Mutations in a minibinder against a bacterial HNH endonuclease

Our target is a bacterial HNH endonuclease: MNPAFHTETHRVARKRHTCTECRGYIEPGDRYEFVSGLWDGDVSTYKTCAQCEAARDFYVNELNSTDFRDHEEGAYCYREVRCDLEEAANDIPPGTGLKFRAYRHVVGMRRRGKAAREERNAELLLVCQRRDVASLERAQ

The starting binder, our first template, is: MDKYVRVLVKYLSTPPDFGAYSPLELFRMFRSYRRLTKAGRLDELRREVPGENLEAFIAYYRRARG

A model of the two together, with the target as the first chain:
Amino acid sequence: MNPAFHTETHRVARKRHTCTECRGYIEPGDRYEFVSGLWDGDVSTYKTCAQCEAARDFYVNELNSTDFRDHEEGAYCYREVRCDLEEAANDIPPGTGLKFRAYRHVVGMRRRGKAAREERNAELLLVCQRRDVASLERAQ
Amino acid sequence: MDKYVRVLVKYLSTPPDFGAYSPLELFRMFRSYRRLTKAGRLDELRREVPGENLEAFIAYYRRARG
């Protein structure tokens, strides 16, 4: 992905955010990367938790170097780090520390995203239960 | 020369020694081979390396990938 221009900063969260890559929570006090840029005429922002930043750095620096890049003009694309890392991990020889490290990142990303999704769904269900008392008169 | 063909030519222009390659070197070969085969471009590689070296690699790749 080729932005017309973009900025990258590291921030400490003052409120809860959602990580672009794993969809897990970035909690108040956590460090994260913030990216803002212009892609194809549209402004987009990306927030990457520290653990996904580490996963991306592992992928970029150890697996997807300049001679082996999968992406035409960059080492990764936003929102694609987990999928690209998992595909690369599948190509690492079995029984190696390198493969274990790659999969550990992927599993961590999946687990953080699942936990956050489950929390969001539980919160939504509680809100719906309180509001749907009023809507039961329409269903009846 | 295509980047995936170039990776494999580096290792398969001579008889391969699979016990001597690092996990990262094997990863680069495995990914390159998978990308070429998925794209239907294996013929580009066959023209650049001795056939016996490529067949040895394919046999090793299949055993490693299960």

The structures and binding changes described here are a model's predictions, not laboratory observations.

1. We begin with P23G, in the binder's second helix, and the calculation disfavors it. Pro23 rests against Thr96 in a target loop, whereas the glycine mutant cannot be placed reliably. Glycine may offer too little surface and too much flexibility.

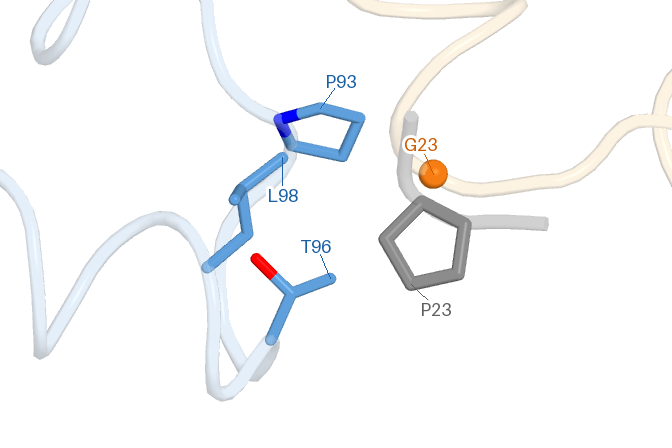
P23G beside target Pro93, Thr96 and Leu98, with the old side chain gray, the new residue orange and the target blue. Each close-up shows one of several predicted models, with close polar atoms joined by dashes; the text counts only contacts that most of the models share.

2. P23D, at the same position, is favored. Asp23 lies against target Thr96 just as proline did, so the contacts do not explain the gain. This mutant becomes the template.

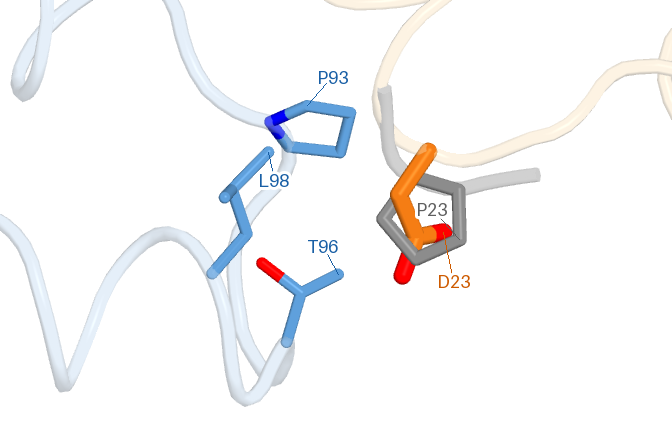
P23D with target Pro93, Thr96 and Leu98.

3. Next come L24F and R31K, both in helix 2, and the pair is strongly disfavored. In the template, Leu24 only grazes target Glu62 and Leu98, while Arg31 hydrogen-bonds to target Tyr59 and Asn64 and leans on Phe68 and Asp91. The mutant has no dependable placement. Lysine may be unable to reproduce arginine's spread of hydrogen bonds, but either mutation could be responsible.

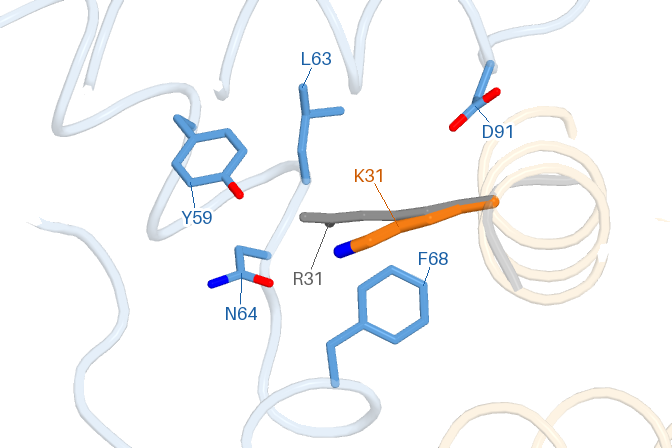
R31K, overlaid on the template's pose, with target Tyr59, Leu63, Asn64, Phe68 and Asp91.

4. R34Y, further along helix 2, is heavily disfavored. Arg34 forms salt bridges with Glu87 and Asp91 on a target helix, and with tyrosine the model finds no convincing arrangement. A neutral ring is probably a poor partner for this acidic patch.

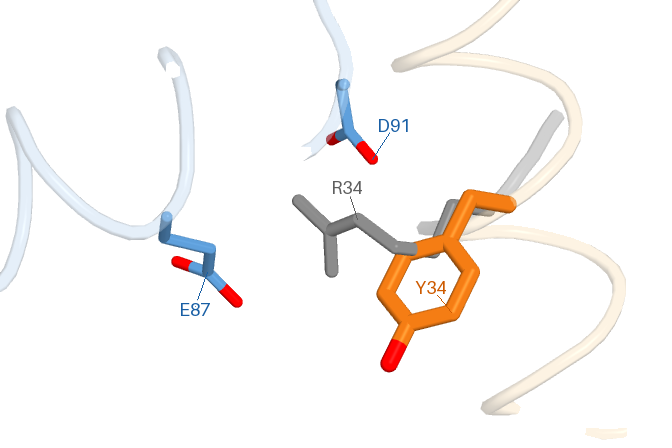
R34Y with target Glu87 and Asp91.

5. In helix 4, A64S is neither favored nor disfavored. Alanine and serine both just brush target Pro94, so the hydroxyl seems to add little. The template keeps Ala64.

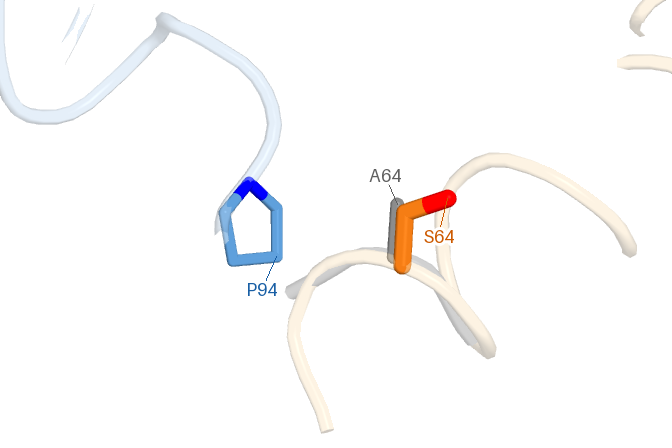
A64S beside target Pro94.

6. Now we combine D23A with A64V, and the calculation favors the result. Ala23 keeps the contact with target Thr96 and adds Leu98, which binder Leu24 also settles against. Val64 sits on target Pro93 and Pro94, where alanine hardly reached. Better nonpolar packing is plausible at both sites, though we cannot divide the credit. Both mutations enter the template.

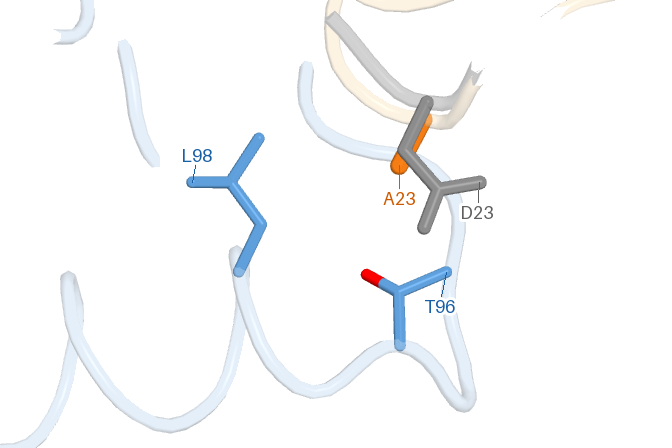
D23A with target Thr96 and Leu98.

7. V7E, in helix 1, leaves predicted binding about unchanged. Val7 touches target Phe68, while glutamate finds no lasting partner. Meanwhile, binder Arg31 trades its hydrogen bond to target Tyr59 for one to the Leu63 backbone. The valine contact appears dispensable, but the template stays as it is.

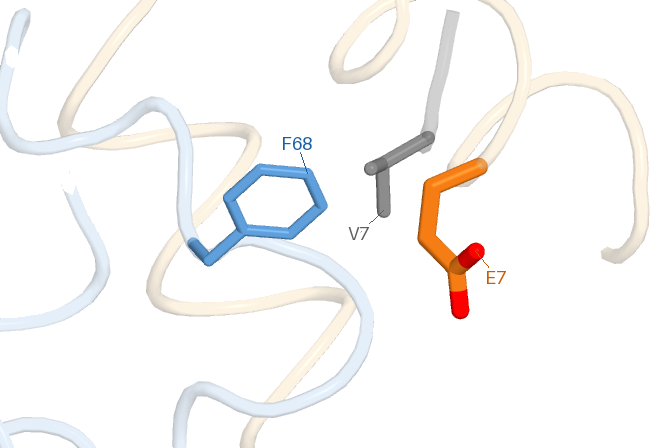
V7E beside target Phe68.

8. The helix 4 mutation R65G is disfavored. Arg65 makes a salt bridge with target Asp91 and a hydrogen bond to the Asn90 backbone, and glycine replaces neither. Binder Lys3 also loses its bond to the target's Arg69 backbone, and binder Arg31 and Arg35 lose salt bridges to target Asp70, so the cost may extend beyond one site.

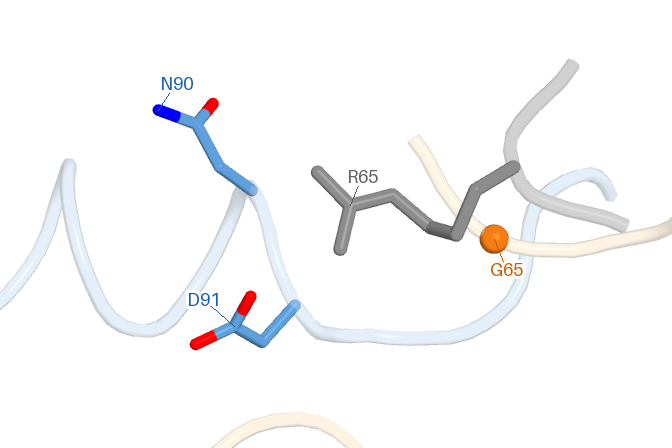
R65G with target Asn90 and Asp91.

9. With Y4H, in helix 1, we get a mutant that the calculation disfavors. Tyr4 lies against target Phe68 and hydrogen-bonds to Asp70, but histidine, perhaps too short, only skims Asp70. Binder Arg31 also gives up its bond to target Tyr59 and its packing against Phe68, bonding to the Phe68 backbone instead.

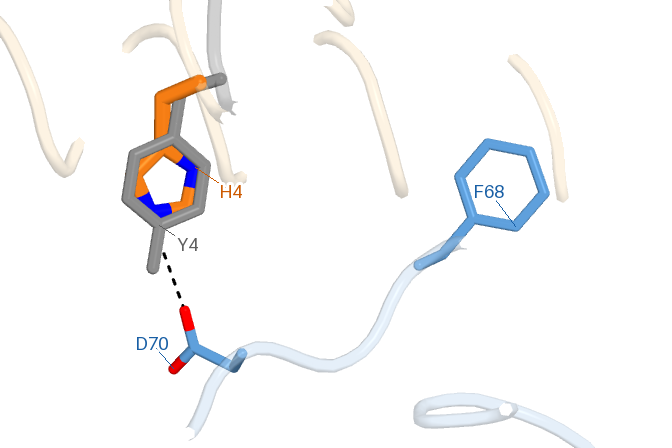
Y4H with target Phe68 and Asp70.

10. Back in helix 2, R28H is favored. Histidine preserves arginine's contact with target Phe68 and adds a hydrogen bond to the Leu63 backbone, so a compact polar ring seems to suit this spot. Elsewhere, binder Lys3 exchanges its bond to the target's Arg69 backbone for contact with Asp70, and binder Arg31 lets go of target Tyr59 and Phe68. His28 joins the template.

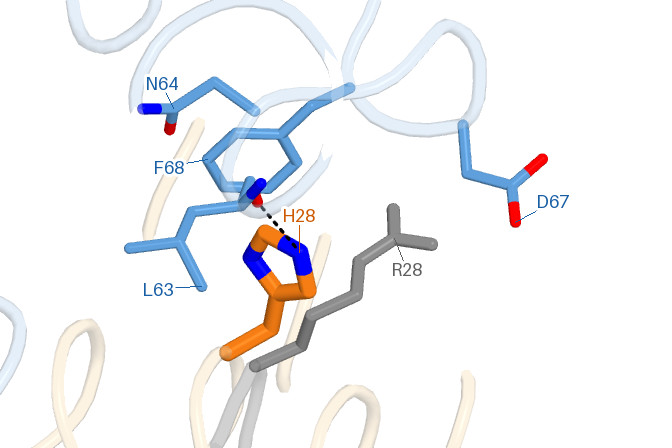
R28H with target Leu63, Asn64, Asp67 and Phe68.

11. R31Y and R34E together are strongly disfavored. In the template, Arg31 hydrogen-bonds to target Asn64 and touches Asp91, while Arg34 pairs with target Glu87 and Asp91. The mutant's position on the target is uncertain. Glutamate would be expected to repel those acids, although its effect is not separated from the tyrosine's.

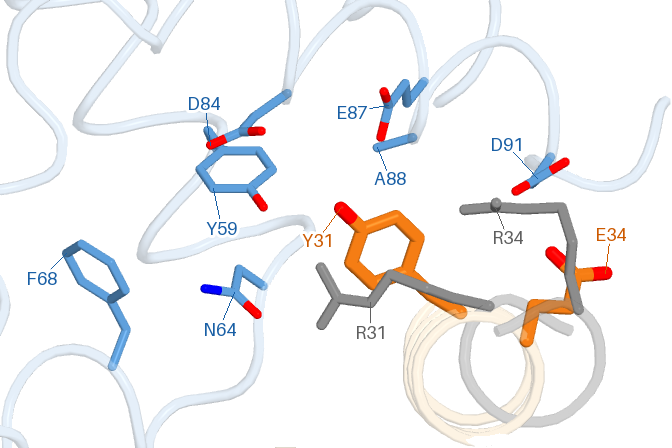
R31Y and R34E with target Tyr59, Asn64, Phe68, Asp84, Glu87, Ala88 and Asp91.

12. A23W is disfavored by a wide margin. Ala23 fits against target Thr96 and Leu98, but the tryptophan mutant yields no trustworthy complex. The likely reading is that there is no room for so large a ring.

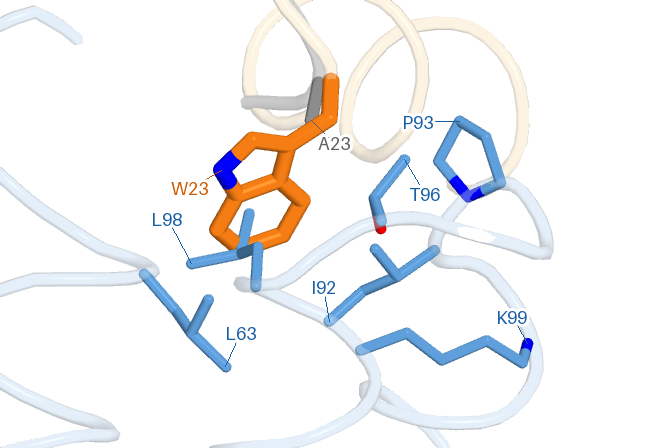
A23W, overlaid on the template's pose, with target Leu63, Ile92, Pro93, Thr96, Leu98 and Lys99.

13. We pair F27D in helix 2 with R65K in helix 4, and the calculation sharply disfavors them. Phe27 nestles among target Leu63, Ala88, Asp91 and Ile92, and Arg65 forms a salt bridge to that same Asp91. No reliable binding mode emerges for the mutant. Burying a carboxylate in a largely nonpolar site beside an acid is probably costly, and the lysine may contribute too.

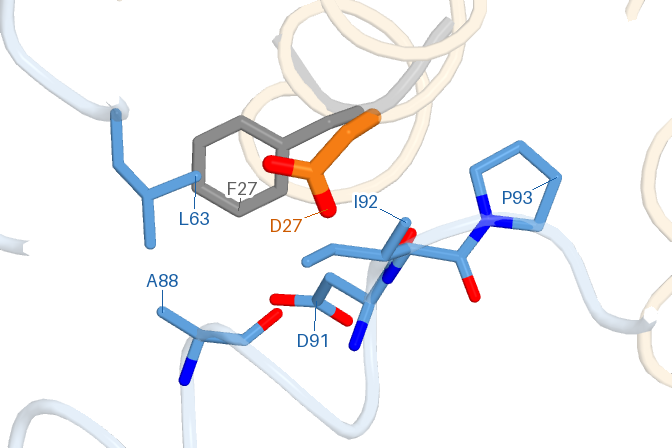
F27D, overlaid on the template's pose, with target Leu63, Ala88, Asp91, Ile92 and Pro93.

14. R31N on its own is disfavored. Asparagine still touches target Asp91 and now hydrogen-bonds to it, but the bond to Asn64 is gone. Binder Phe30 also leaves target Pro93, and binder Arg34 loses its salt bridge to target Glu87. Arginine's reach and charge may help keep its neighbors seated.

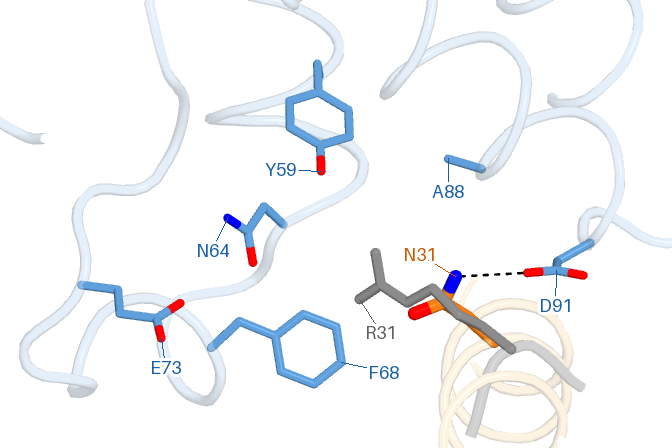
R31N with target Tyr59, Asn64, Phe68, Glu73, Ala88 and Asp91.

15. The mutant carrying K3N in helix 1 and F27I in helix 2 is disfavored. Lys3 rests on target Asp70, whereas Asn3 scarcely meets it or Arg69. Ile27 retains target Leu63, Ala88 and Ile92 but loses Asp91. The binder also shifts: its Ala23 moves from target Thr96 and Leu98 to Ile92, and its Leu24 leaves Leu98 to join binder Glu25 against target Phe68. Shape may therefore matter at position 27, though neither mutation is isolated.

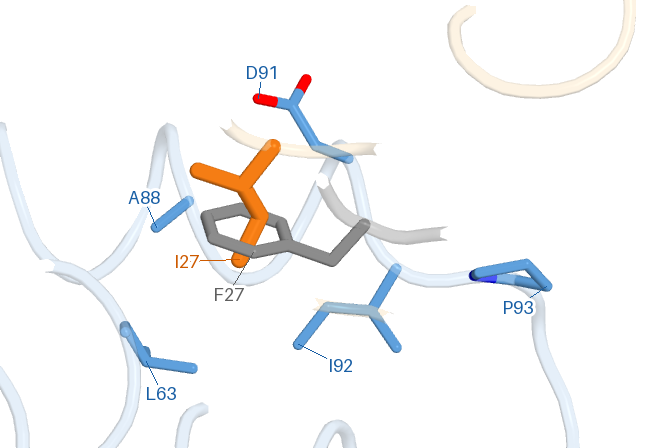
F27I with target Leu63, Ala88, Asp91, Ile92 and Pro93.

16. F27V with R31Y is heavily disfavored. These mutations replace the ring lying against target Leu63, Ala88 and Ile92 and the arginine bonded to target Asn64, and the model cannot position the mutant with confidence. Valine may underfill the first site while tyrosine mismatches the second.

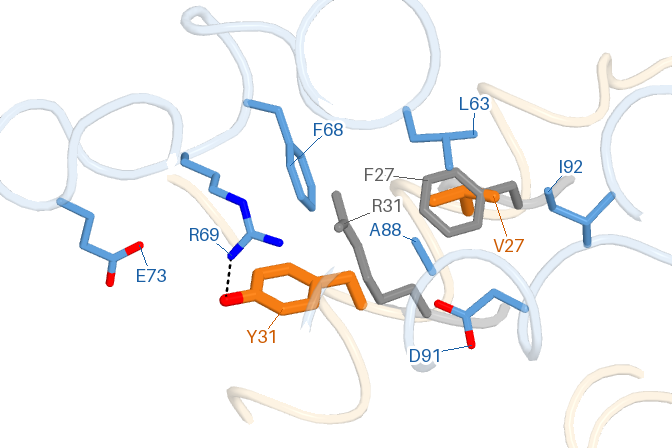
F27V and R31Y with target Leu63, Phe68, Arg69, Glu73, Ala88, Asp91 and Ile92.

17. When R6H in helix 1 accompanies R31Y, the calculation strongly disfavors the mutant. Arg6 forms a salt bridge with target Asp70, while His6 has no persistent contact. Tyr31 lies against target Ala88 and Asp91 but lacks arginine's bond to Asn64. Removing positive charge near target acids could hurt at either position.

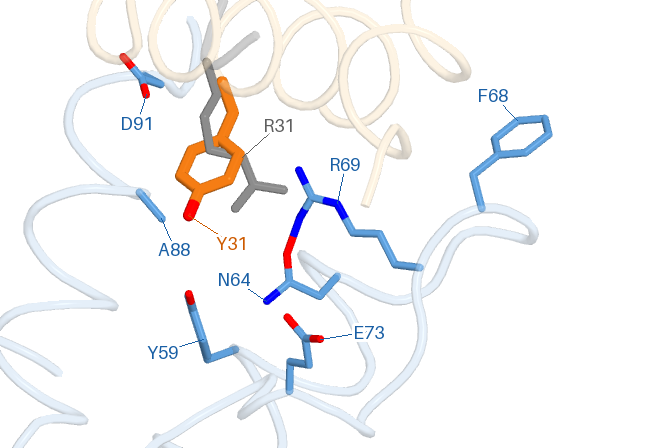
R31Y with target Tyr59, Asn64, Phe68, Arg69, Glu73, Ala88 and Asp91.

18. K3Y plus H28G is sharply disfavored. Tyr3 spreads across target Phe68, Arg69 and Asp70, where lysine met only Asp70, and binder Lys10 gains contact with Phe68. Gly28, however, loses histidine's hold on target Phe68 and the Leu63 backbone, and may loosen helix 2. That could outweigh the added packing, although the tyrosine may carry its own cost.

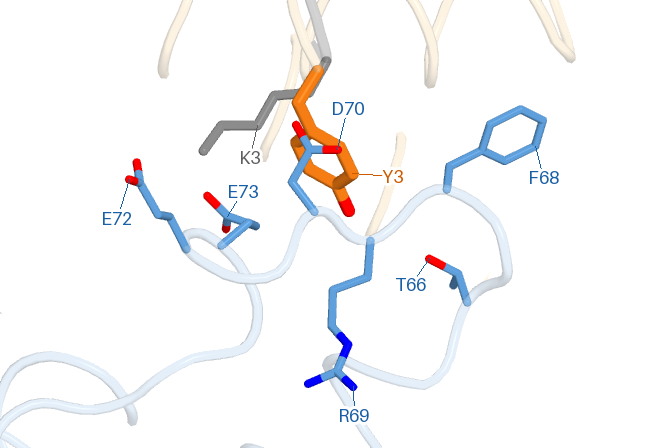
K3Y with target Thr66, Phe68, Arg69, Asp70, Glu72 and Glu73.

The best design overall is mutant 10, which differs from the start by P23A, R28H and A64V and is strongly favored over it, with a confidently predicted interface. Its sequence is: MDKYVRVLVKYLSTPPDFGAYSALELFHMFRSYRRLTKAGRLDELRREVPGENLEAFIAYYRRVRG

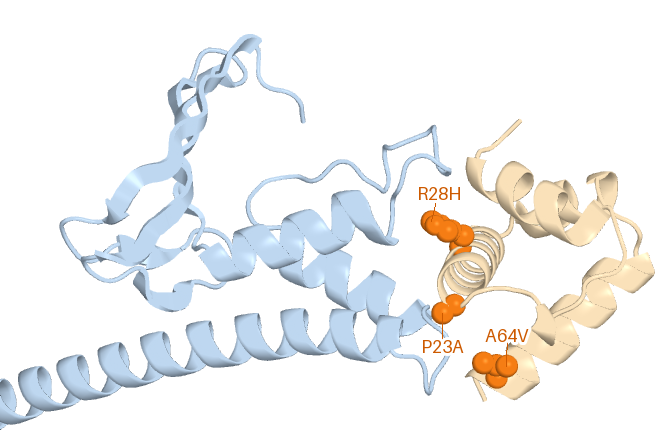
The whole complex, with the target pale blue, the binder pale orange, and the side chains changed by P23A, R28H and A64V as orange spheres.

So what does this target want from a binder? The predictions favor an interface carried by helix 2, with aromatic Phe27 against target Leu63, Ala88 and Ile92, flanked by the binder's nonpolar Leu24, Leu26 and Phe30. They favor arginine at binder positions 31, 34 and 65, the first reaching target Asn64 and the others pairing with the acidic patch of Glu87 and Asp91. Around target Phe68 and Asp70, they prefer binder His28 and Tyr4, rings that can both pack and hydrogen-bond. Small nonpolar side chains, Ala23 and Val64, are favored as a pair along the target stretch from Pro93 to Leu98, while binder position 7 tolerates glutamate.

The predictions argue against glycine or tryptophan at binder position 23 and against removing those arginines. On the less direct evidence of double mutants, they also discourage a smaller or acidic residue at 27, glycine at 28 and tyrosine at 31.